The PDZ domain considered here, from human multiple PDZ domain protein, posed a problem of mixed chemistry. Its site combined nonpolar side chains and exposed backbone on strands with positive and negative charges on loops and a helix. A partner had to cover that surface while compensating the polar groups for the water they lost.

Target sequence: TIELQKKPGKGLGLSIVGKRNDTGVFVSDIVKGGIADADGRLMQGDQILMVNGEDVRNATQEAVAALLKCSLGTVTLEVGRIK

Starting antibody Fv: VH: QVQLVQSGAEVKKPGSSVKVSCKASGYNFTDLVIHWVRQAPGQGLEWMGEIFHLKDGTDYNQRFKGRVTITADESTSTAYMELSSLRSEDTAVYYCARTENSEDGGHVIWGQGTLVTVSS VL: DIVMTQTPLSLSVTPGQPASISCRSSQSLVQKDGFTLLHWYLQKPGQSPQLLIYEASNRASGVPDRFSGSGSGTDFTLKISRVEAEDVGVYYCMQSLELPDTFGQGTKLEIK

Folding the sequences together gives this model.
């Protein structure tokens, strides 16, 4: 579980991608110098599983992007990583 | 910033194959969705296919059925599109394009295009 | 395949005047979660395409606010409130709801 604190007027510095008509949304890019980068725990290829307690394993990438945009203050992410 | 740099122009004979490269810079290629789109001279855009490397997935426009192969090489951050059994109507500019989403909106980055001319 | 039909195919506009481009799809572009997967691209002379509008009405990063998109279902409109010389090029609508992705035929915008 990762908690990130959004600053007023700033996003998390995080890009995501998913395959169309398929499940799973993954971290695509972490903007250098952004909030997610400064935290350091997220990596490209991490699957986003939960956003503020909402299960997004079956959500579209559009839905996850909107959820991240609309979230205020503390954003709690649960991610999965394949080793 | 991420850039997509494509291989140079090619002249090919009918019946041969062409393989166009698309090199990404700026981050790990394994998380990219790369699309291939072509544009015949004076014509519109035609989607050829895509690769989503992380899910080991490719999808092709069935119009090209069996003639298009899209691959990627993680070690060089390069995607490839190979079109076989070339015909004169395959003369076009071939583009690669990268898509992603962020909370600031969708982003698409296009390569510069590669002219492939098919003539006898 | 989803057929995308643009009108007009060519448009000549006096600088400072508005412009409007229509795009119609052969079927609804609404994804089951409510997002509309219709996008607009501009290809300036000699350049690669660039994204203008995504998901019917959202401007891509760096796109001036004189560009706006509207519509839903099968009818969509791109509007330019005041055309500038830099807006010349060919405008394409594109759907990403069903494979294969398909584009409209393009609308060439010229300055008169």
């Amino acid at each position: 579980t990762i908690e990130l604190q959004k600053k007023p007027g700033k996003g998390l510095g995080l890009s995501i991608v998913g395959k169309r008509n398929d499940t799973g949304v993954f971290v695509s890019d972490i903007v250098k110098g952004g909030i997610a980068d400064a935290d350091g725990r997220l990596m490209q290829g991490d699957q986003i599983l939960m956003v503020n307690g909402e299960d997004v394993r079956n959500a579209t990438q559009e839905a996850v992007a909107a959820l991240l945009k609309c979230s205020l203050g503390t954003v709690t992410l649960e991610v999965g990583r394949i080793k | 910033q991420v850039q997509l740099v494509q291989s140079g122009a090619e002249v090919k004979k009918p019946g041969s194959s062409v393989k166009v490269s698309c090199k990404a810079s700026g981050y790990n290629f394994t998380d990219l969705v790369i699309h291939w789109v072509r544009q015949a001279p004076g014509q519109g855009l035609e989607w050829m296919g895509e690769i989503f490397h992380l899910k080991d997935g490719t999808d092709y426009n069935q119009r090209f059925k069996g003639r298009v192969t899209i691959t990627a090489d993680e070690s060089t951050s390069t995607a490839y599109m190979e079109l076989s059994s070339l015909r004169s109507e395959d003369t076009a500019v071939y583009y690669c394009a990268r898509t992603e989403n962020s909370e600031d909106g969708g982003h698409v980055i296009w390569g510069q295009g590669t002219l492939v001319t098919v003539s006898s | 395949d989803i057929v995308m039909t643009q009108t007009p195919l060519s448009l000549s506009v006096t600088p400072g005047q508005p412009a409007s481009i229509s795009c119609r799809s052969s079927q609804s572009l609404v994804q089951k979660d409510g997002f509309t997967l219709l996008h607009w691209y501009l290809q300036k002379p000699g350049q690669s395409p660039q994204l203008l509008i995504y998901e019917a009405s959202n401007r891509a990063s760096g796109v001036p606010d004189r560009f706006s998109g509207s519509g839903s279902g099968t009818d969509f409109t791109l509007k330019i409130s005041r055309v500038e010389a830099e807006d010349v090029g060919v405008y394409y609508c594109m759907q990403s709801l069903e494979l294969p992705d398909t584009f409209g035929q393009g609308t060439k915008l010229e300055i008169k």

All structures and binding effects described here were computed rather than measured. Antibody residues carry the prefix HC (heavy chain) or LC (light chain), unprefixed residues belong to the target, and numbering is sequential along each chain. Each mutant was compared with its parent, the best design up to that point.

The first mutant changed HC glutamate 50 to aspartate in CDR-H2, shortening a side chain that formed a salt bridge with Arg20. No effect on binding was predicted, and the parent was kept. The aspartate paired with Lys19 instead, apparently an even exchange.

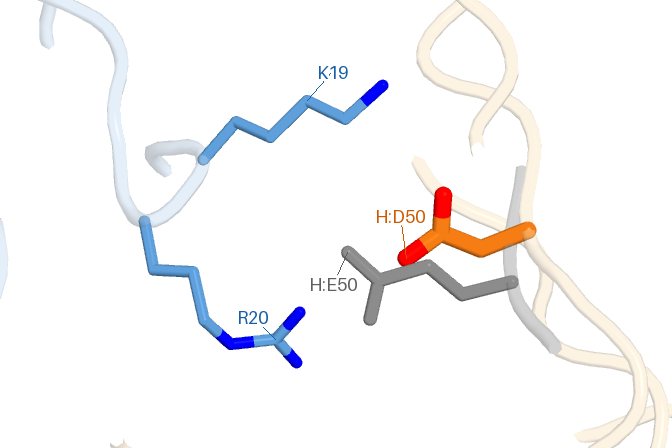
HC glutamate 50 to aspartate near Lys19 and Arg20, with the old side chain gray, the new one orange and target residues blue. The close-ups each come from a single predicted structure, whose polar contacts are dashed; the text counts only contacts that most of the models share.

HC aspartate 31 to tyrosine, in CDR-H1, was combined with HC lysine 55 to isoleucine and HC glycine 57 to aspartate. HC Asp31 had no stable partner and HC Gly57 grazed Lys19, while HC Lys55 engaged Asp22, Phe26 and the Thr23 backbone. This form was predicted to perform slightly better and became the parent. The tyrosine lay against Ser28, Gln44 and Gly45, the isoleucine retained only Phe26, and the new aspartate paired with Lys19. Together these gains may have just outweighed the lysine's lost polar contacts.

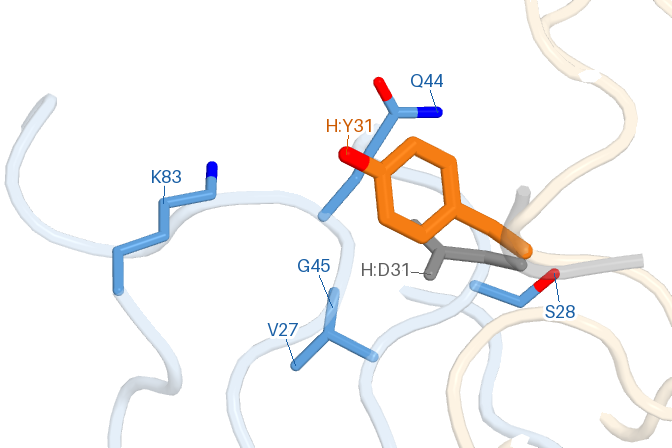
HC aspartate 31 to tyrosine beside Ser28, Gln44 and Gly45.

Next came HC tyrosine 27 to arginine, HC tyrosine 31 to threonine and HC glutamate 50 to lysine. HC Tyr27 had touched Ser28 and Asp29, HC Tyr31 had covered the Gln44 patch, and HC Glu50 had by now bridged both Lys19 and Arg20. For predicted binding the combination was detrimental, and it was dropped. The arginine gained a salt bridge to Asp29, but the threonine covered less and the lysine found no partner. Reversing a charge beside basic target residues was a plausible cause, though not an isolated one.

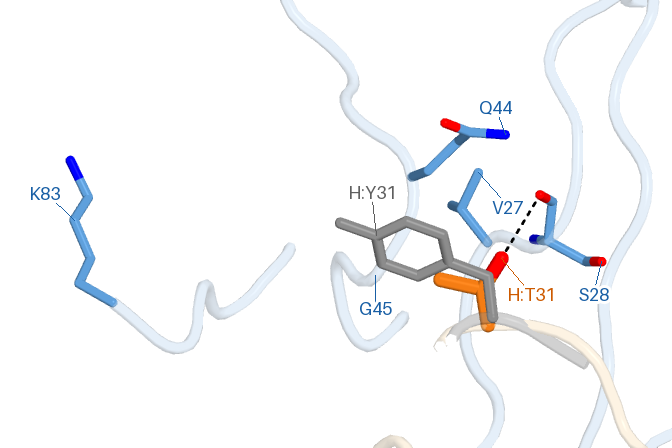
HC tyrosine 31 to threonine beside Ser28, Gln44 and Gly45.

HC tyrosine 31 to serine, made alone, removed the ring lying on Ser28, Gln44 and Gly45. It had no appreciable effect on computed binding, and the tyrosine stayed. Serine still reached Gln44, while HC Asn28 and HC Arg98 gained hydrogen bonds to the patch, perhaps in compensation.

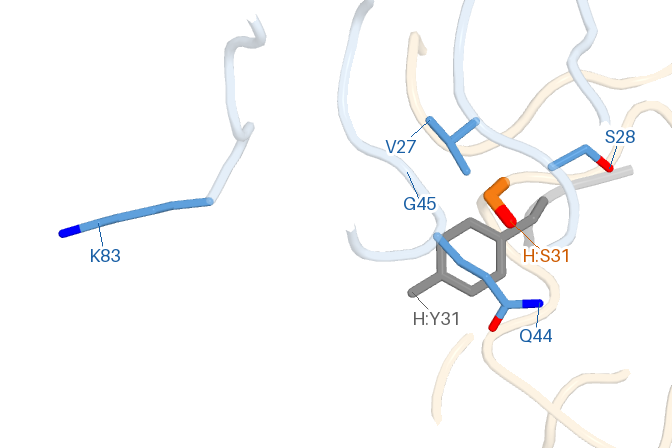
HC tyrosine 31 to serine beside Ser28, Gln44 and Gly45.

Another mutant joined HC aspartate 59 to tyrosine, HC glutamate 100 to threonine, HC glutamate 103 to glutamine and LC leucine 37 to tyrosine. The old residues had respectively paired with Lys19, hydrogen-bonded to Ser28, paired with Lys6 and touched Glu62. The prediction was strongly unfavorable, and the parent stood. The complex could not be modelled reliably, so no new contacts could be assigned. Removing acids that faced lysines may have contributed.

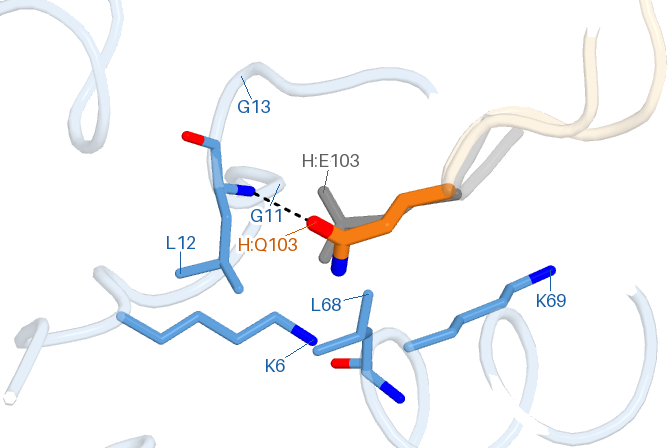
HC glutamate 103 to glutamine near Lys6, Leu12, Leu68 and Lys69.

HC leucine 32 to tyrosine and HC valine 33 to isoleucine enlarged CDR-H1 neighbors that had, respectively, brushed Ser28 and rested on Val17. Against the target this form was predicted to perform better, and it became the parent. The tyrosine settled against Ser28, and the isoleucine reached Lys19 as well as Val17. Fuller packing probably helped, although the share of each mutation was unknown.

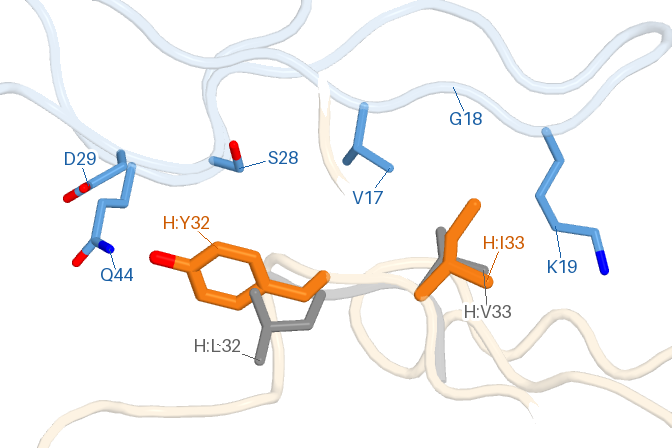
HC leucine 32 to tyrosine and HC valine 33 to isoleucine near Val17, Lys19 and Ser28.

LC glutamine 31 to asparagine shortened a CDR-L1 hydrogen-bonding partner of Thr60 and Glu62, and LC leucine 99 to histidine altered a CDR-L3 contact with Arg20. As far as modelled binding went, the pair was neutral and was not retained. Asparagine lost Thr60 but held Glu62, and histidine still lay against Arg20, which seemed to suffice.

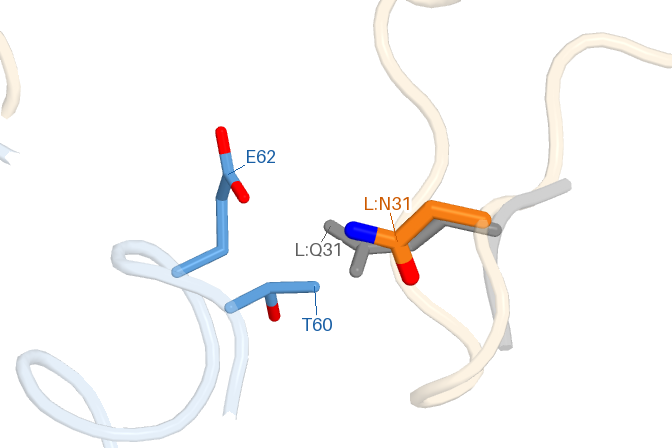
LC glutamine 31 to asparagine beside Thr60 and Glu62.

LC aspartate 101 to asparagine neutralized a salt-bridge partner of Arg20. The mutation left predicted binding about the same, and the parent remained. Asparagine made no lasting contact, and Arg20 also left HC Glu50 for HC Asp57 and HC Asp59. The antibody's acids appeared able to substitute for one another.

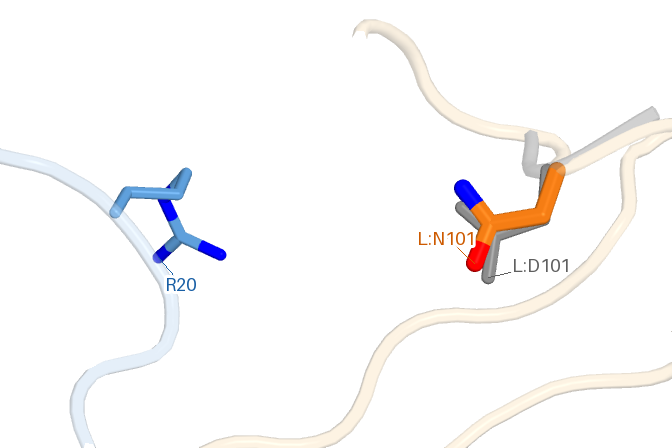
LC aspartate 101 to asparagine beside Arg20.

HC phenylalanine 52 to methionine and LC phenylalanine 35 to arginine replaced one ring lying on Val17, Lys19 and Phe26 and another on the helix at Glu62, Ala63 and Ala66. The computed effect was highly unfavorable, and both rings were kept. Methionine preserved its neighbors, whereas arginine lost Ala63 and formed no salt bridge with Glu62. Flexible chains may have covered these surfaces less well than flat rings, but the penalty could not be divided between them.

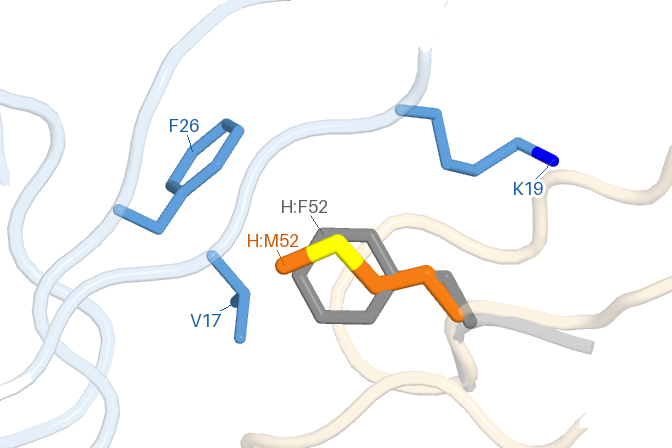
HC phenylalanine 52 to methionine among Val17, Lys19 and Phe26.

HC aspartate 57 to glutamate lengthened a partner of Lys19, while LC serine 96 to aspartate changed a residue whose backbone bonded to Arg20. This form performed on a par with the parent in the prediction and was set aside. Glutamate traded the salt bridge for a hydrogen bond to Asn21. The bond to Arg20 survived, presumably because it needed no particular side chain.

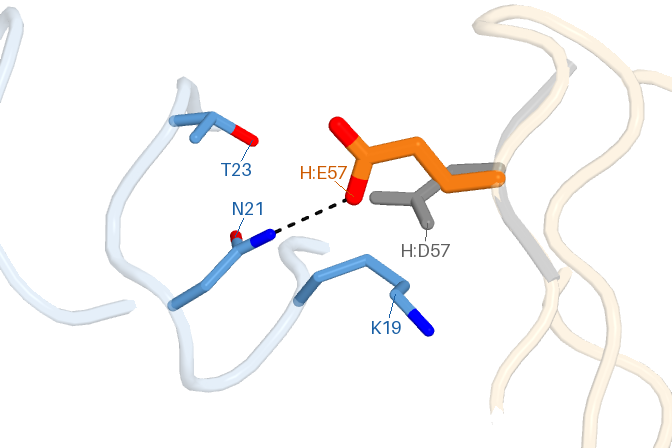
HC aspartate 57 to glutamate near Lys19, Asn21 and Thr23.

In CDR-H3 and CDR-L3, HC asparagine 101 to serine and HC glycine 106 to tyrosine accompanied LC serine 96 to alanine and LC leucine 99 to valine. The asparagine had bonded to Gln61 and, backbone to backbone, to Ile16. The glycine had no stable contact, and both LC residues had met Arg20. For predicted binding the set was beneficial, and it became the parent. HC Ser101 kept those bonds and also nestled against Gln61, which the tyrosine skimmed. The alanine retained the backbone bond to Arg20, while the valine only grazed that residue. A closer fit at Gln61 was one possible reason, but no mutation could be credited alone.

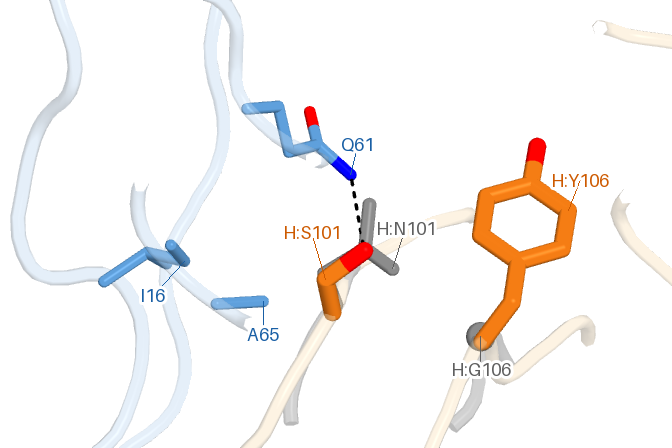
HC asparagine 101 to serine and HC glycine 106 to tyrosine near Ile16, Gln61 and Ala65.

LC lysine 32 to asparagine was paired with LC leucine 97 to tryptophan. The lysine had formed a salt bridge with Asp22, bonded to the Asn58 backbone and touched Thr60, and the leucine had brushed Arg20. The mutations weakened predicted binding and were discarded. Asparagine lost the lysine's contacts, and neighboring bonds to Thr60 disappeared, while tryptophan stayed marginal. Loss of the lysine's reach and charge seemed the likelier cause.

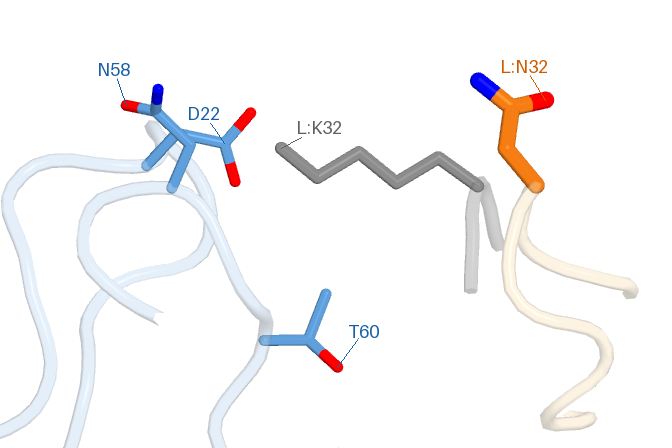
LC lysine 32 to asparagine near Asp22, Asn58 and Thr60.

LC glutamine 31 to asparagine and LC aspartate 101 to asparagine returned, together with LC valine 99 to isoleucine. The glutamine had held Thr60 and Glu62, the aspartate had paired with Arg20, and the valine had skimmed it. No net effect was predicted, so the parent stayed. Of these contacts only Glu62 remained, but HC Asp57 and HC Asp59 again took up Arg20, probably cushioning the loss.

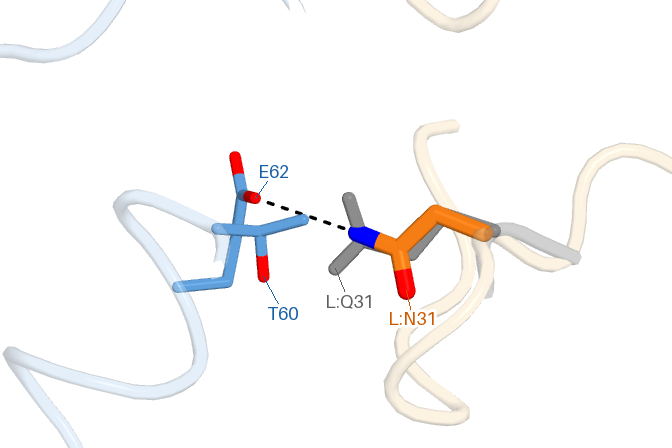
LC glutamine 31 to asparagine near Thr60 and Glu62.

HC threonine 99 to aspartate and LC valine 99 to alanine altered residues that scarcely reached Val17 and Arg20, respectively. This form was computed to perform level with the parent and was not adopted. Both replacements remained peripheral, which likely explained the tolerance.

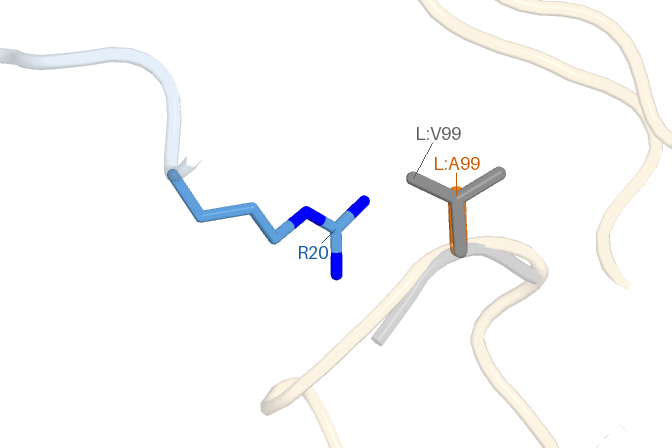
LC valine 99 to alanine beside Arg20.

HC threonine 99 to aspartate, at the edge of Val17, was then combined with HC glutamate 103 to aspartate. The glutamate had paired with Lys6, bonded to the Leu12 backbone and lain against Gly11, Leu68 and Lys69. For expected binding the pair was neutral, and the parent was unchanged. The shorter acid reproduced all these contacts, suggesting that the carboxylate mattered more than chain length.

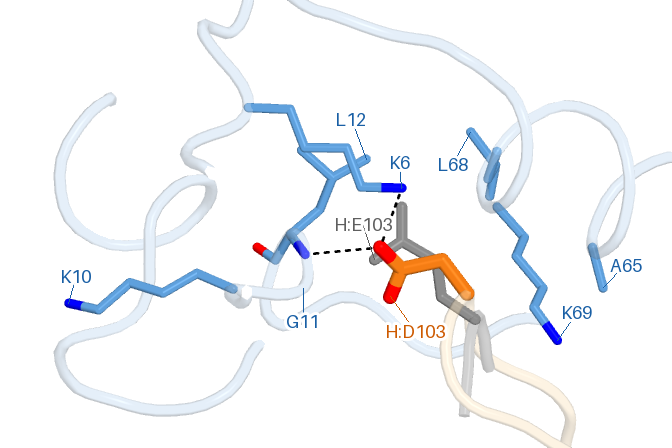
HC glutamate 103 to aspartate near Lys6, Gly11, Leu12, Leu68 and Lys69.

HC phenylalanine 29 to isoleucine changed a CDR-H1 residue with no persistent target contact. The mutation improved predicted binding and was carried forward. Isoleucine made no such contact either, so the interface offered no explanation, and an effect on loop shape remained conjecture.

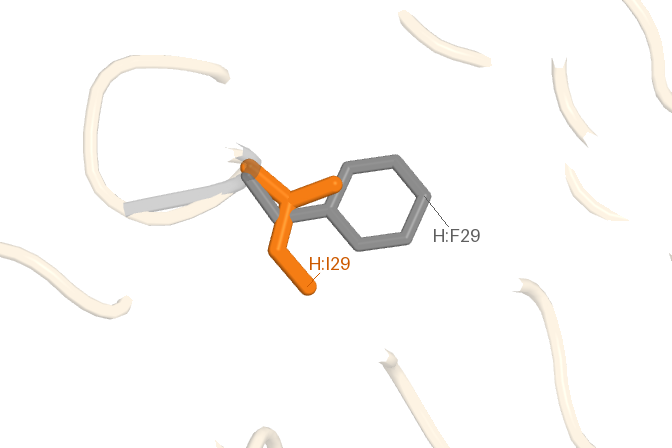
HC phenylalanine 29 to isoleucine, with no target residue close enough to be drawn.

LC glutamate 98 to valine removed a charge at the fringe of Arg20. The prediction showed essentially no effect, and the glutamate stayed. Valine was equally marginal, and the acid had apparently contributed little, having formed no salt bridge.

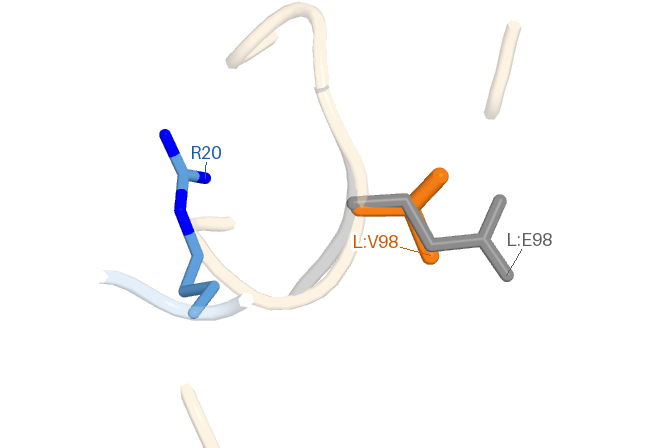
LC glutamate 98 to valine beside Arg20.

HC tyrosine 31 to phenylalanine took the hydroxyl from the ring covering Ser28, Gln44 and Gly45. Against the target this form was predicted to match the parent, which was retained. The contacts were unchanged, so the hydroxyl seemed dispensable.

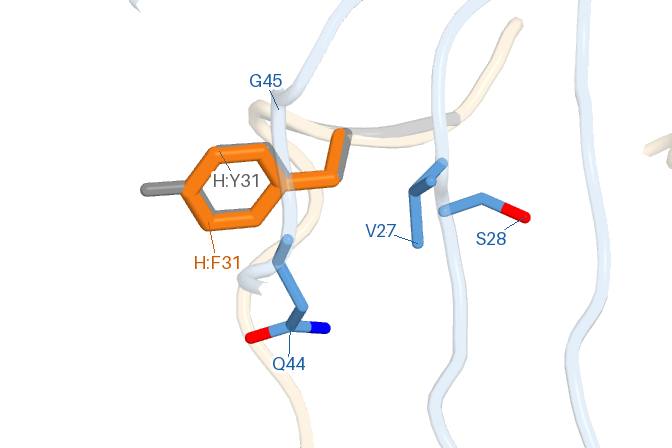
HC tyrosine 31 to phenylalanine beside Ser28, Gln44 and Gly45.

HC tyrosine 31 to glutamate and HC leucine 54 to methionine came with HC glutamate 100 to tyrosine and HC serine 102 to leucine. HC Tyr31 had covered its usual patch, HC Leu54 had touched Phe26 and Gly45, and the other two had rested on Ser15. For modelled binding the combination was detrimental, and it was dropped. HC Met54 and HC Tyr100 kept their predecessors' contacts, while HC Leu102 shifted to Leu14. HC Glu31 kept Gln44 and bonded through its backbone to Ser28 but covered less, and HC Tyr32 lost Ser28 and Asp29. Looser CDR-H1 packing may have been responsible, though no single cause was isolated.

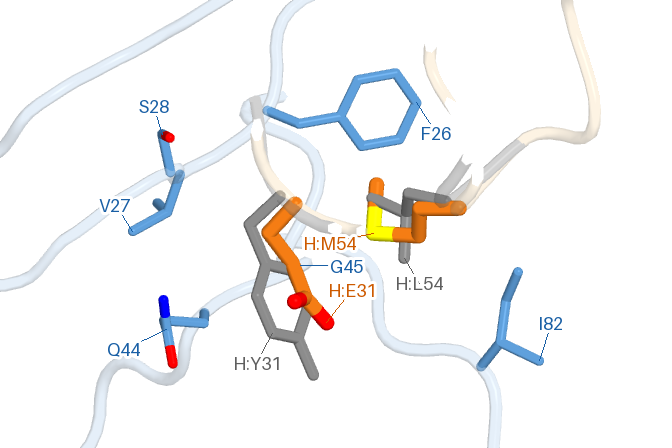
HC tyrosine 31 to glutamate and HC leucine 54 to methionine near Phe26, Ser28, Gln44 and Gly45.

The best design overall was the parent that arose from HC phenylalanine 29 to isoleucine. It also carried HC Tyr31, HC Tyr32, HC Ile33, HC Ile55, HC Asp57, HC Ser101, HC Tyr106, LC Ala96 and LC Val99. Its interface was modelled with confidence, and its predicted binding was far better than that of the starting antibody.

Final sequence: VH: QVQLVQSGAEVKKPGSSVKVSCKASGYNITYYIIHWVRQAPGQGLEWMGEIFHLIDDTDYNQRFKGRVTITADESTSTAYMELSSLRSEDTAVYYCARTESSEDGYHVIWGQGTLVTVSS VL: DIVMTQTPLSLSVTPGQPASISCRSSQSLVQKDGFTLLHWYLQKPGQSPQLLIYEASNRASGVPDRFSGSGSGTDFTLKISRVEAEDVGVYYCMQALEVPDTFGQGTKLEIK

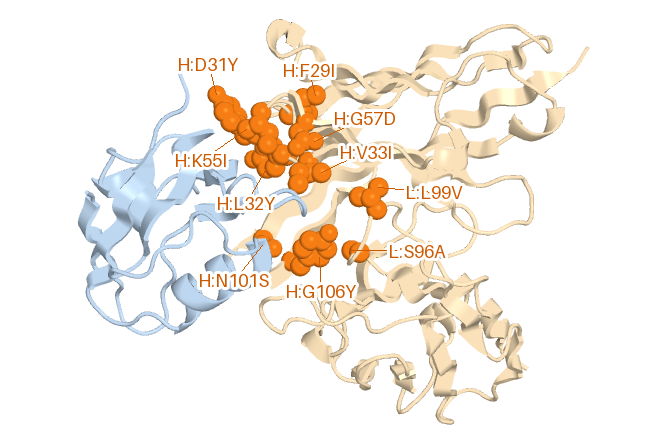
The whole final complex, with the target pale blue, the antibody pale orange and side chains that differ from the start as orange spheres.

Taken together, the predictions favored nonpolar cover flanked by complementary charges. Aromatic or aliphatic side chains at HC 31 to 33, HC 52, HC 54 and HC 55 covered the strands around Val17, Phe26 and Ser28, and LC Phe35 covered the helix. Away from the contact surface, isoleucine was preferred to phenylalanine at HC 29. The favored charges were an acid of either length at HC 103 for Lys6, acids at HC 50, HC 57 and HC 59 for Lys19 and Arg20, and a lysine at LC 32 for Asp22. Small residues at HC 101 and LC 96 supplied backbone hydrogen bonds to Ile16 and Arg20.

The predictions tolerated variation at LC 98, LC 99 and LC 101, and serine or phenylalanine at HC 31. The changes to avoid, each seen only in combination with others, were a positive charge at HC 50, neutral residues at HC 59 and HC 103, loss of the rings at HC 52 and LC 35, removal of LC Lys32, and glutamate at HC 31 alongside bulkier residues near Ser15.